# A minibinder against phosphoglycolate phosphatase

The starting design was a helical minibinder of 63 residues, modelled against phosphoglycolate phosphatase from Hyphomicrobiales. All structures and binding effects described here were computed, and none were measured.

Target sequence: MPAPLAIFDLDGTLIDTAPDLIASLNHAIAPVGLAPYGVEDTKTLVGRGVRVMIERAFEHRDRSLDEDTFDACFERFSEHYRAGIPGESRPYPGIVAALDRLKSAGFDLAVCTNKRESFTMPLLDALDLTGYFTTITGGDTFVFRKPDPRHVLETIARASGDVANAVMVGDSSNDIDAGKGAGAATIAVTFGYADRPVTDMAADRMISHFDELTPDLARAVIARQ

Starting binder: VYYDSDEDQREYVRRARAFYEEELRSTGDPDAAARAVIERFFGPEYVDRLSPEFVLFWFERNS

Predicted structure:
């Protein structure tokens, strides 16, 4: 039987990236005259990738967005974000200890994020987290991405895992919907960038701190599905 | 294929729902209609990896 697999979202789950994402968004939109956003806007902007973030930024200001303007914003965002990694981004409390506990208990670990690989890999490297994960899939790894369950299914396949022995850990309906659609167990964290009340996501379990993510909890959640 | 924007996602799901309804009318079998949606919109390799129940959940979440 394959090792049990724990799969993590990045933004709002592993790492608090909102300050850096908002700063890079503001850098990207300033030349086109959009008023800046604050971290309080994170939940309406973050979770579906940079294209959606930029589209929402224009939409929230009632501004139309053509493809040339989008391309310019995307380029400015990407250059600023990459140059600033790791910036103010920091792992959430307890995550390193949780990853250590899971690995010691025989879990394989993976990342399944809508963040582009070119942002994901340098960030994980800079925070010394890359070595935990046997598989890392980004928003551009496949032609599909969360909440499409295929993103989770193909992440599991790359990890040589079994969906019946996997748990998806995330902070938004994108994560929970993708995990449930794949047939994996689901854990929602309460401290991230939830797009709706976490109690409404129908995750198999909720946690409010990574100290709660023990191998016994993960196994129990996997077994109940 | 999954779309990059909220609007593109809604349009993709609308097309899939219309296809589902046509297949359901033709066959009278909700599970067969859902499997046809999986094959057409997700790919034939996912017919045995995604469930008919997922399709209805997906429609509901994107309505």
């Amino acid at each position: 039987m394959p090792a049990p697999l724990a799969i993590f979202d990045l933004d709002g789950t592993l790492i608090d990236t909102a300050p850096d994402l908002i700063a890079s968004l503001n850098h990207a939109i300033a030349p086109v005259g959009l008023a800046p956003y604050g971290v309080e806007d994170t939940k309406t902007l973050v979770g579906r990738g940079v294209r959606v973030m930029i589209e929402r930024a224009f939409e929230h200001r009632d501004r139309s967005l053509d493809e040339d303007t989008f391309d310019a914003c995307f380029e400015r965002f990407s250059e600023h974000y990459r140059a600033g990694i790791p910036g103010e981004s920091r792992p959430y409390p307890g995550i390193v200890a949780a990853l250590d506990r899971l690995k010691s208990a025989g879990f394989d670990l993976a990342v399944c994020t809508n963040k582009r690989e070119s942002f994901t890999m340098p960030l994980l490297d800079a925070l010394d987290l890359t070595g935990y994960f046997t598989t890392i899939t980004g928003g551009d790894t496949f032609v599909f991405r969360k909440p499409d369950p295929r993103h989770v299914l193909e992440t599991i396949a790359r990890a040589s895992g079994d969906v019946a022995n996997a748990v998806m850990v995330g902070d938004s309906s994108n994560d929970i919907d993708a995990g449930k659609g794949a047939g994996a167990a689901t854990i929602a964290v309460t401290f991230g960038y939830a797009d709706r009340p976490v109690t409404d996501m129908a995750a198999d379990r909720m946690i409010s701190h990574f100290d709660e993510l023990t191998p016994d909890l993960a196994r129990a959640v996997i077994a109940r599905q | 294929v999954y779309y990059d924007s909220d609007e593109d996602q809604r349009e993709y799901v609308r097309r899939a729902r219309a296809f589902y309804e046509e297949e359901l009318r033709s066959t009278g079998d909700p599970d067969a209609a859902a499997r046809a949606v999986i094959e057409r919109f997700f790919g034939p390799e996912y017919v045995d990896r995604l469930s008919p129940e997922f399709v209805l959940f997906w429609f509901e979440r994107n309505s």

The binder's Phe42, Tyr46, Arg49 and Leu50 lay along the target's Asp148 to Glu154 stretch. From binder helix 4, Phe54 rested on target Pro149 and Gly181, while Phe57 and Arg61 met target Asp177. Near the binder's N-terminus, Tyr2 touched target Pro147 and Asp148, and Asp4 and Asp6 paired with target arginines.

Each mutant was compared with the incumbent, the best design up to that point. Below, residues belong to the binder unless assigned to the target.

## Helix 3 and the start of helix 1

The first mutant was p.Val1Ala/p.Tyr46Ile/p.Phe57Val. Val1 had grazed target Val143 and Arg150, Tyr46 had lain against target Arg150 and Leu153 while hydrogen-bonding to its Glu154, and Phe57 had covered target Asp177. The predicted grip was greatly loosened, and the starting design stayed. No reliable placement emerged. Isoleucine has neither tyrosine's flat ring nor its hydroxyl, a plausible cause, though the changes were not separated.

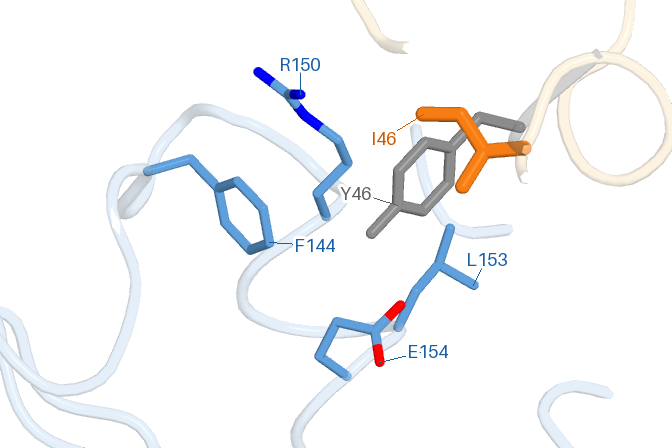
Position 46 in p.Tyr46Ile, overlaid on the earlier pose near target Arg150, Leu153 and Glu154, with the old side chain gray, the new one orange and target residues blue. The close-ups each come from a single predicted structure, whose polar contacts are dashed; the description keeps to bonds found in a majority of the models.

In p.Asp6Glu/p.Tyr12Arg, Asp6 had formed salt bridges with target Arg48 and Arg56, and Tyr12 had made no steady contact. In silico this looked like an upgrade, and it became the incumbent. Glu6 kept only the bridge to target Arg56 and came near target Glu59, while Arg12 approached target Arg150. These like-charge neighbours do not explain the gain.

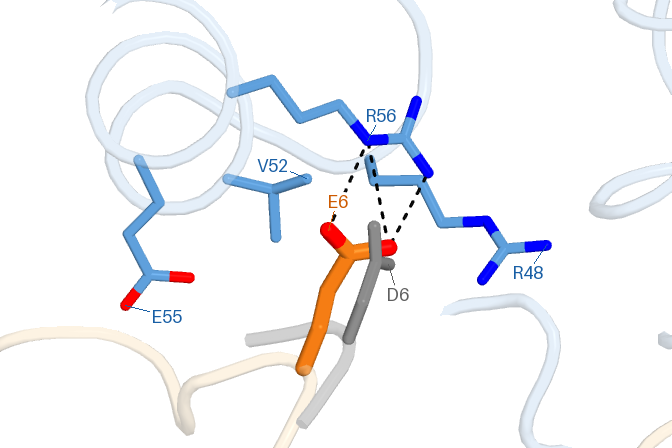
The p.Asp6Glu change beside target Arg48, Val52, Glu55 and Arg56.

Next, p.Glu6Asp/p.Tyr46Asn shortened the partner of target Arg56 and removed the ring lying on target Arg150 and Leu153. This variant was predicted to bind far more weakly than the incumbent and was dropped. Its position on the target was uncertain. Since the starting design had docked with Asp6, suspicion fell mainly on the small, polar Asn46.

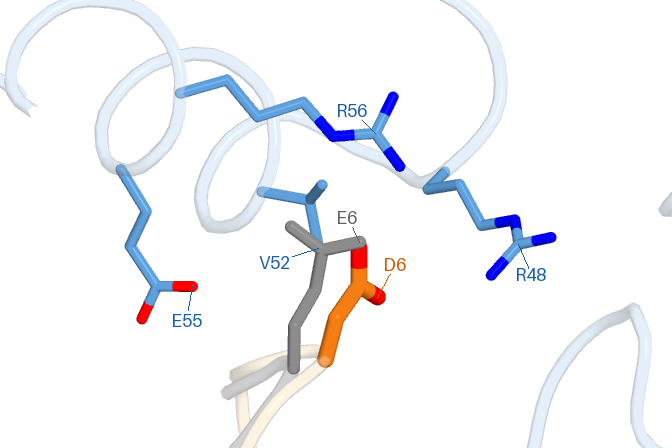
The p.Glu6Asp change, overlaid on the earlier pose near target Arg48, Val52, Glu55 and Arg56.

## Helices 2 to 4 and their loops

The mutant p.Leu50Met/p.Phe57Ile replaced a leucine touching target Pro149 and Leu153 and a phenylalanine touching target Asp177 and Lys180. The expected effect on affinity was beneficial, and both changes were carried forward. Met50 retained only target Pro149, and Ile57 only target Asp177. However, Ser51 now nestled against target Gly181 with a backbone-to-backbone hydrogen bond, and Gln9 bonded to target Arg48. The new side chains may have let the loop settle closer.

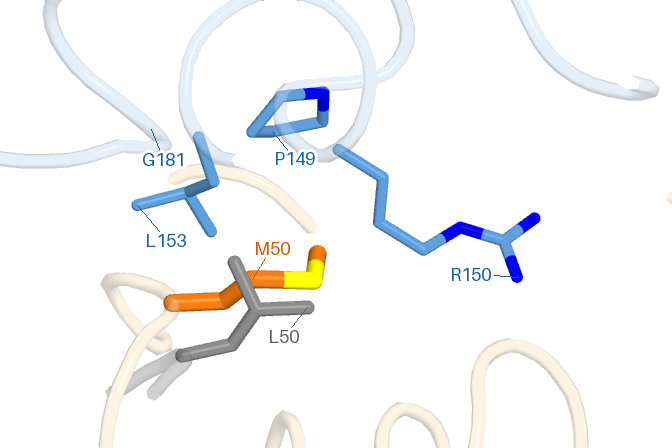
The p.Leu50Met change among target Pro149, Arg150, Leu153 and Gly181.

Then came p.Asp4Glu/p.Phe42Leu/p.Arg49Phe. Asp4 by now only brushed target Arg51. Phe42 had rested on target Asp148 and Arg150, bonding to the latter through its backbone, and Arg49 had paired with target Glu154. Modelled binding fell sharply, so the incumbent stood. No dependable pose was found. Phenylalanine cannot form the salt bridge and leucine offers no flat face, so either loss could have mattered.

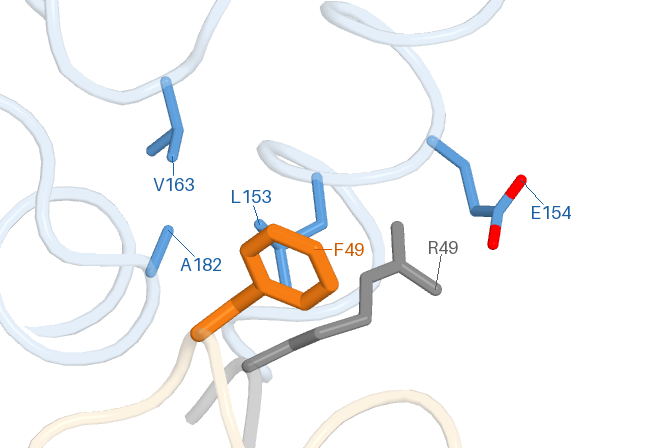
The p.Arg49Phe change near target Leu153, Glu154, Val163 and Ala182.

The binder was next altered by p.Tyr2Lys/p.Arg61Leu. Tyr2 no longer had a steady contact, whereas Arg61 bridged to target Asp177 and lay against target Arg196 despite their shared charge. The computed hold became much looser, and neither change was kept. Lys2 found no partner, and Leu61 touched target Pro147 instead. Tyr3 also lost its packing against target Gly139 and Asp140, and Gln9 its hydrogen bond. Leaving the target's Asp177 without its counter-charge was a likely cost.

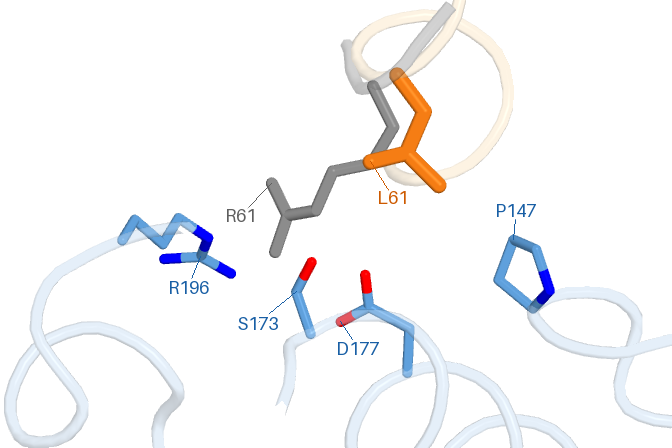
The p.Arg61Leu change with target Pro147, Ser173, Asp177 and Arg196.

In p.Tyr3Phe/p.Ala18Glu/p.Arg61Tyr, the same salt bridge was at stake. Tyr3 had sat among target Arg116, Gly139, Asp140 and Arg145, hydrogen-bonding to the backbone of the glycine and aspartate, while Ala18 had no lasting contact. The calculation pointed to a downgrade, and the mutant was set aside. Phe3 kept the packing and exchanged those bonds for a backbone bond to target Arg51, and Glu18 stayed free. Tyr61 touched target Pro147 and hydrogen-bonded to its Asp177 and Ser173 backbone, perhaps only a partial substitute for a charge pair.

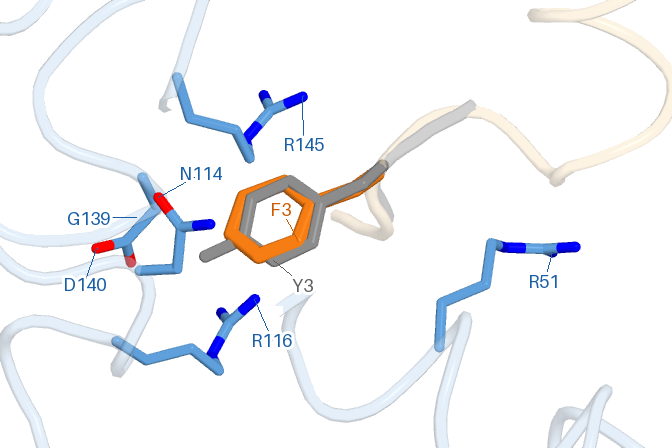
The p.Tyr3Phe change among target Arg51, Arg116, Gly139, Asp140 and Arg145.

The mutant p.Gln9Asp/p.Phe19Tyr/p.Arg49Glu changed the glutamine bonded to target Arg48, a phenylalanine with no steady contact, and the arginine paired with target Glu154. It was predicted to be a much weaker binder than the incumbent and was discarded. The complex could not be placed with confidence. Glu49 would have set an acid opposite an acid, so the missing salt bridge was again a suspect.

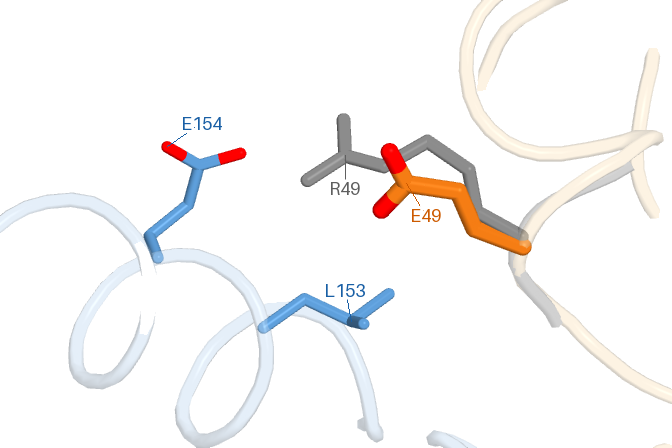
The p.Arg49Glu change, overlaid on the earlier pose near target Leu153 and Glu154.

With p.Asp4Asn/p.Tyr46Gln, the residue brushing target Arg51 lost its charge, and the tyrosine spanning target Arg150, Leu153 and Glu154 became an amide. The expected effect was strongly detrimental, leaving the incumbent in place. Asn4 remained marginal, and Gln46 held only target Arg150. Arg49 gained packing against target Leu153, and Arg61 against target Ser173 and Asp177, while Tyr3 and Gln9 lost contacts. Glutamine apparently could not reproduce tyrosine's combination of broad surface and reach.

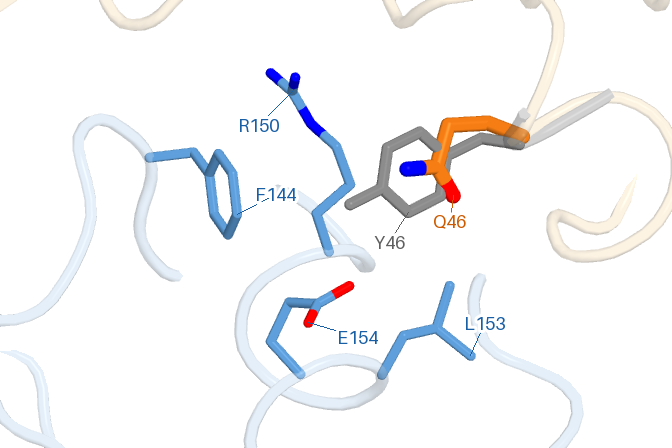
The p.Tyr46Gln change beside target Phe144, Arg150, Leu153 and Glu154.

## The N-terminal region and the target's Gly181 edge

In p.Tyr3Met/p.Ser51Glu/p.Asn62Ser, Tyr3 had been lodged by target Gly139 and Asp140, Ser51 had bonded to target Gly181, and Asn62 had bonded to target Arg48. Predicted binding rose, and this became the incumbent. Glu51 preserved the backbone bond and extended its packing to target Gly183. Met3 merely skimmed target Arg51 and Arg116, Ser62 had no steady partner, and Gln9 let go of target Arg48. The wider contact at position 51 may have helped, but with so much lost, the contacts explain the gain poorly.

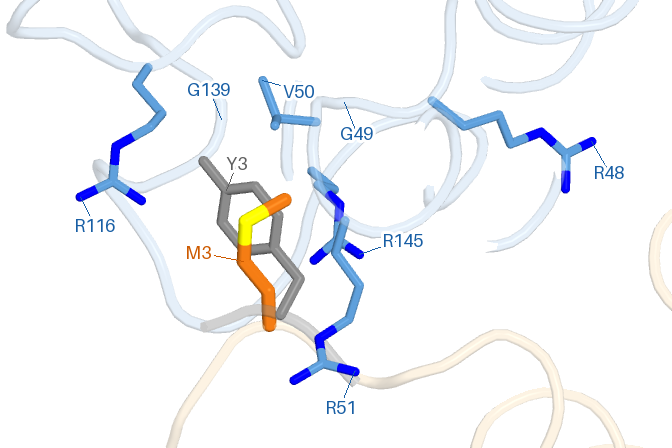
The p.Tyr3Met change near target Arg48, Arg51, Arg116, Gly139 and Arg145.

The binder was then given p.Asp4Glu/p.Glu6Asn. Asp4 had lightly touched target Arg51 and Arg145. Glu6 now lay on target Val52 and Arg56, with a salt bridge to that arginine and a backbone bond to target Glu55. The modelled grip loosened, and the changes were dropped. Glu4 stayed peripheral and Asn6 held nothing steadily, suggesting that it was too short and polar for this patch.

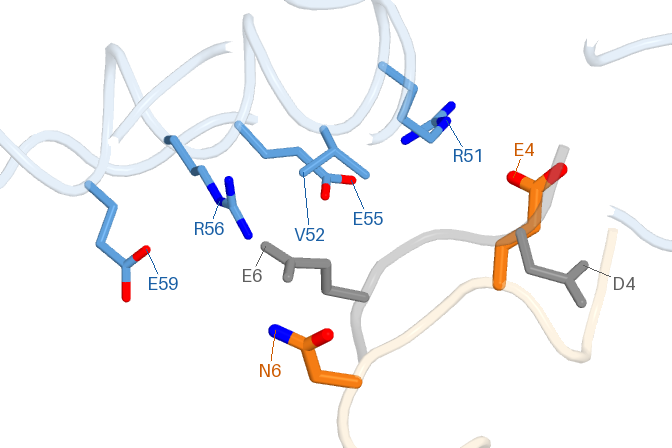
The p.Asp4Glu/p.Glu6Asn changes with target Arg51, Val52, Glu55, Arg56 and Glu59.

The mutant p.Ser5Asn/p.Glu6Tyr replaced the same glutamate along with a serine that grazed target Arg51 and Glu55. In silico it appeared to be a downgrade and was not kept. Asn5 behaved like the serine. Tyr6 retained the backbone bond but neither the salt bridge nor the packing on target Val52, so the ring probably fitted poorly.

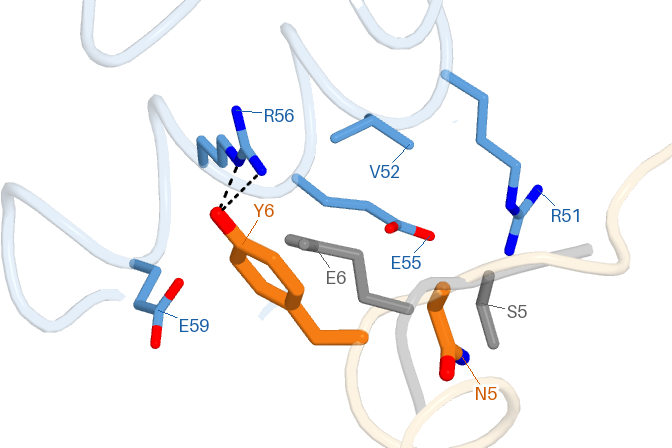
The p.Ser5Asn/p.Glu6Tyr changes with target Arg51, Val52, Glu55, Arg56 and Glu59.

## The interface core and its margins

In p.Met3Leu/p.Phe54Tyr/p.Ile57Val, Met3 had been marginal, Phe54 had covered target Pro147, Pro149, Asp177 and Gly181, and Ile57 had touched target Asp177. The variant was predicted to bind about as well as the incumbent, which stayed. Leu3 leaned on target Arg51 and Arg145, with a backbone bond to the former. Tyr54 gained a hydrogen bond to the target's Pro147 backbone but lost its Asp177, which Val57 still reached. Gains and losses may have cancelled.

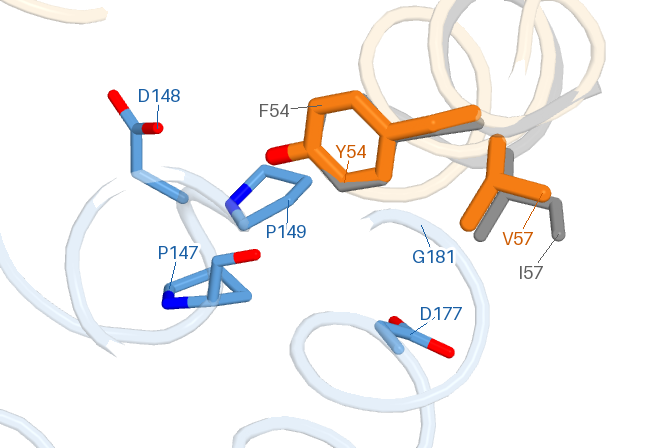
The p.Phe54Tyr/p.Ile57Val changes among target Pro147, Asp148, Pro149, Asp177 and Gly181.

Next, p.Arg12Glu/p.Tyr46Leu reversed the charge near target Arg150 and replaced the tyrosine that lay on it and bonded to target Glu154. The computed effect on affinity was severely detrimental, and the mutant was rejected. No trustworthy pose resulted. An acid at position 12 should, in principle, suit a nearby arginine, making the loss of Tyr46 the likelier cause.

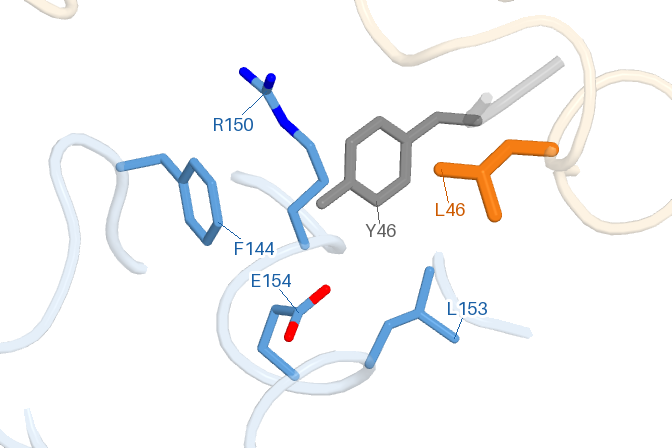
The p.Tyr46Leu change beside target Phe144, Arg150, Leu153 and Glu154.

The mutant p.Asp4Glu/p.Glu6Ile/p.Glu51Tyr changed the peripheral Asp4, the glutamate on target Val52 and Arg56, and the glutamate on target Gly181 and Gly183. Predicted binding was essentially flat, so the incumbent remained. Glu4 only brushed target Arg51, and Tyr51 reproduced the old contacts. Ile6 lay against target Val52 and Glu55 and kept the backbone bond, suggesting that nonpolar packing could stand in for the salt bridge.

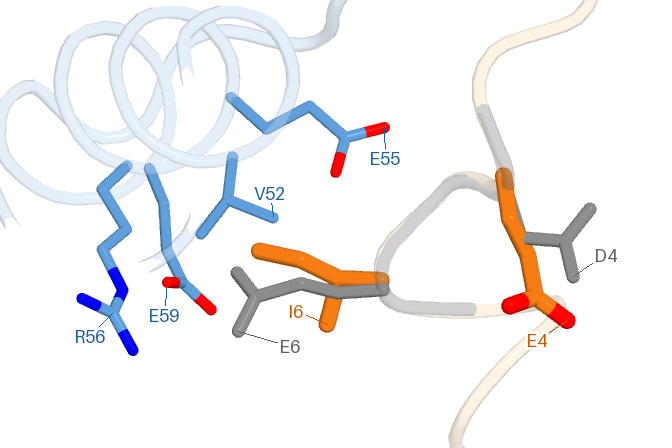
The p.Asp4Glu/p.Glu6Ile changes near target Val52, Glu55, Arg56 and Glu59.

## What the target wants from a binder

The best design carried p.Tyr3Met/p.Asp6Glu/p.Tyr12Arg/p.Leu50Met/p.Ser51Glu/p.Phe57Ile/p.Asn62Ser. Its interface was modelled with confidence, and it was predicted to bind far better than the start.

Final binder: VYMDSEEDQRERVRRARAFYEEELRSTGDPDAAARAVIERFFGPEYVDRMEPEFVLIWFERSS

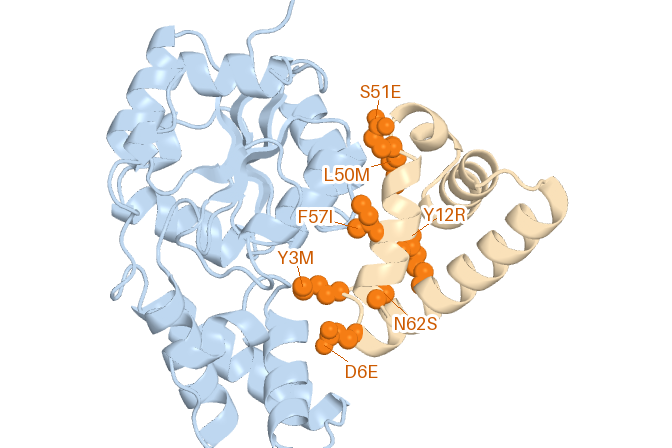
The final complex, with the target pale blue, the binder pale orange and the side chains that differ from the start as orange spheres.

The predictions favored keeping Tyr46, with its ring on target Arg150 and Leu153 and its hydroxyl reaching target Glu154. Every mutant with isoleucine, leucine, asparagine or glutamine there fared far worse. They also favored arginines at 49 and 61, opposite target Glu154 and Asp177, and disfavored replacements lacking the positive charge. Phe42 was best left on target Asp148 and Arg150. Changes were never tested singly, so these assignments remain inferences.

Around that core, the models favored methionine at 50 against target Pro149, an aromatic ring at 54, and isoleucine or valine at 57. Position 51 accepted glutamate or tyrosine, with its backbone bonded to target Gly181. At position 6 they favored a side chain able to rest on target Val52, such as glutamate or isoleucine, over asparagine or tyrosine.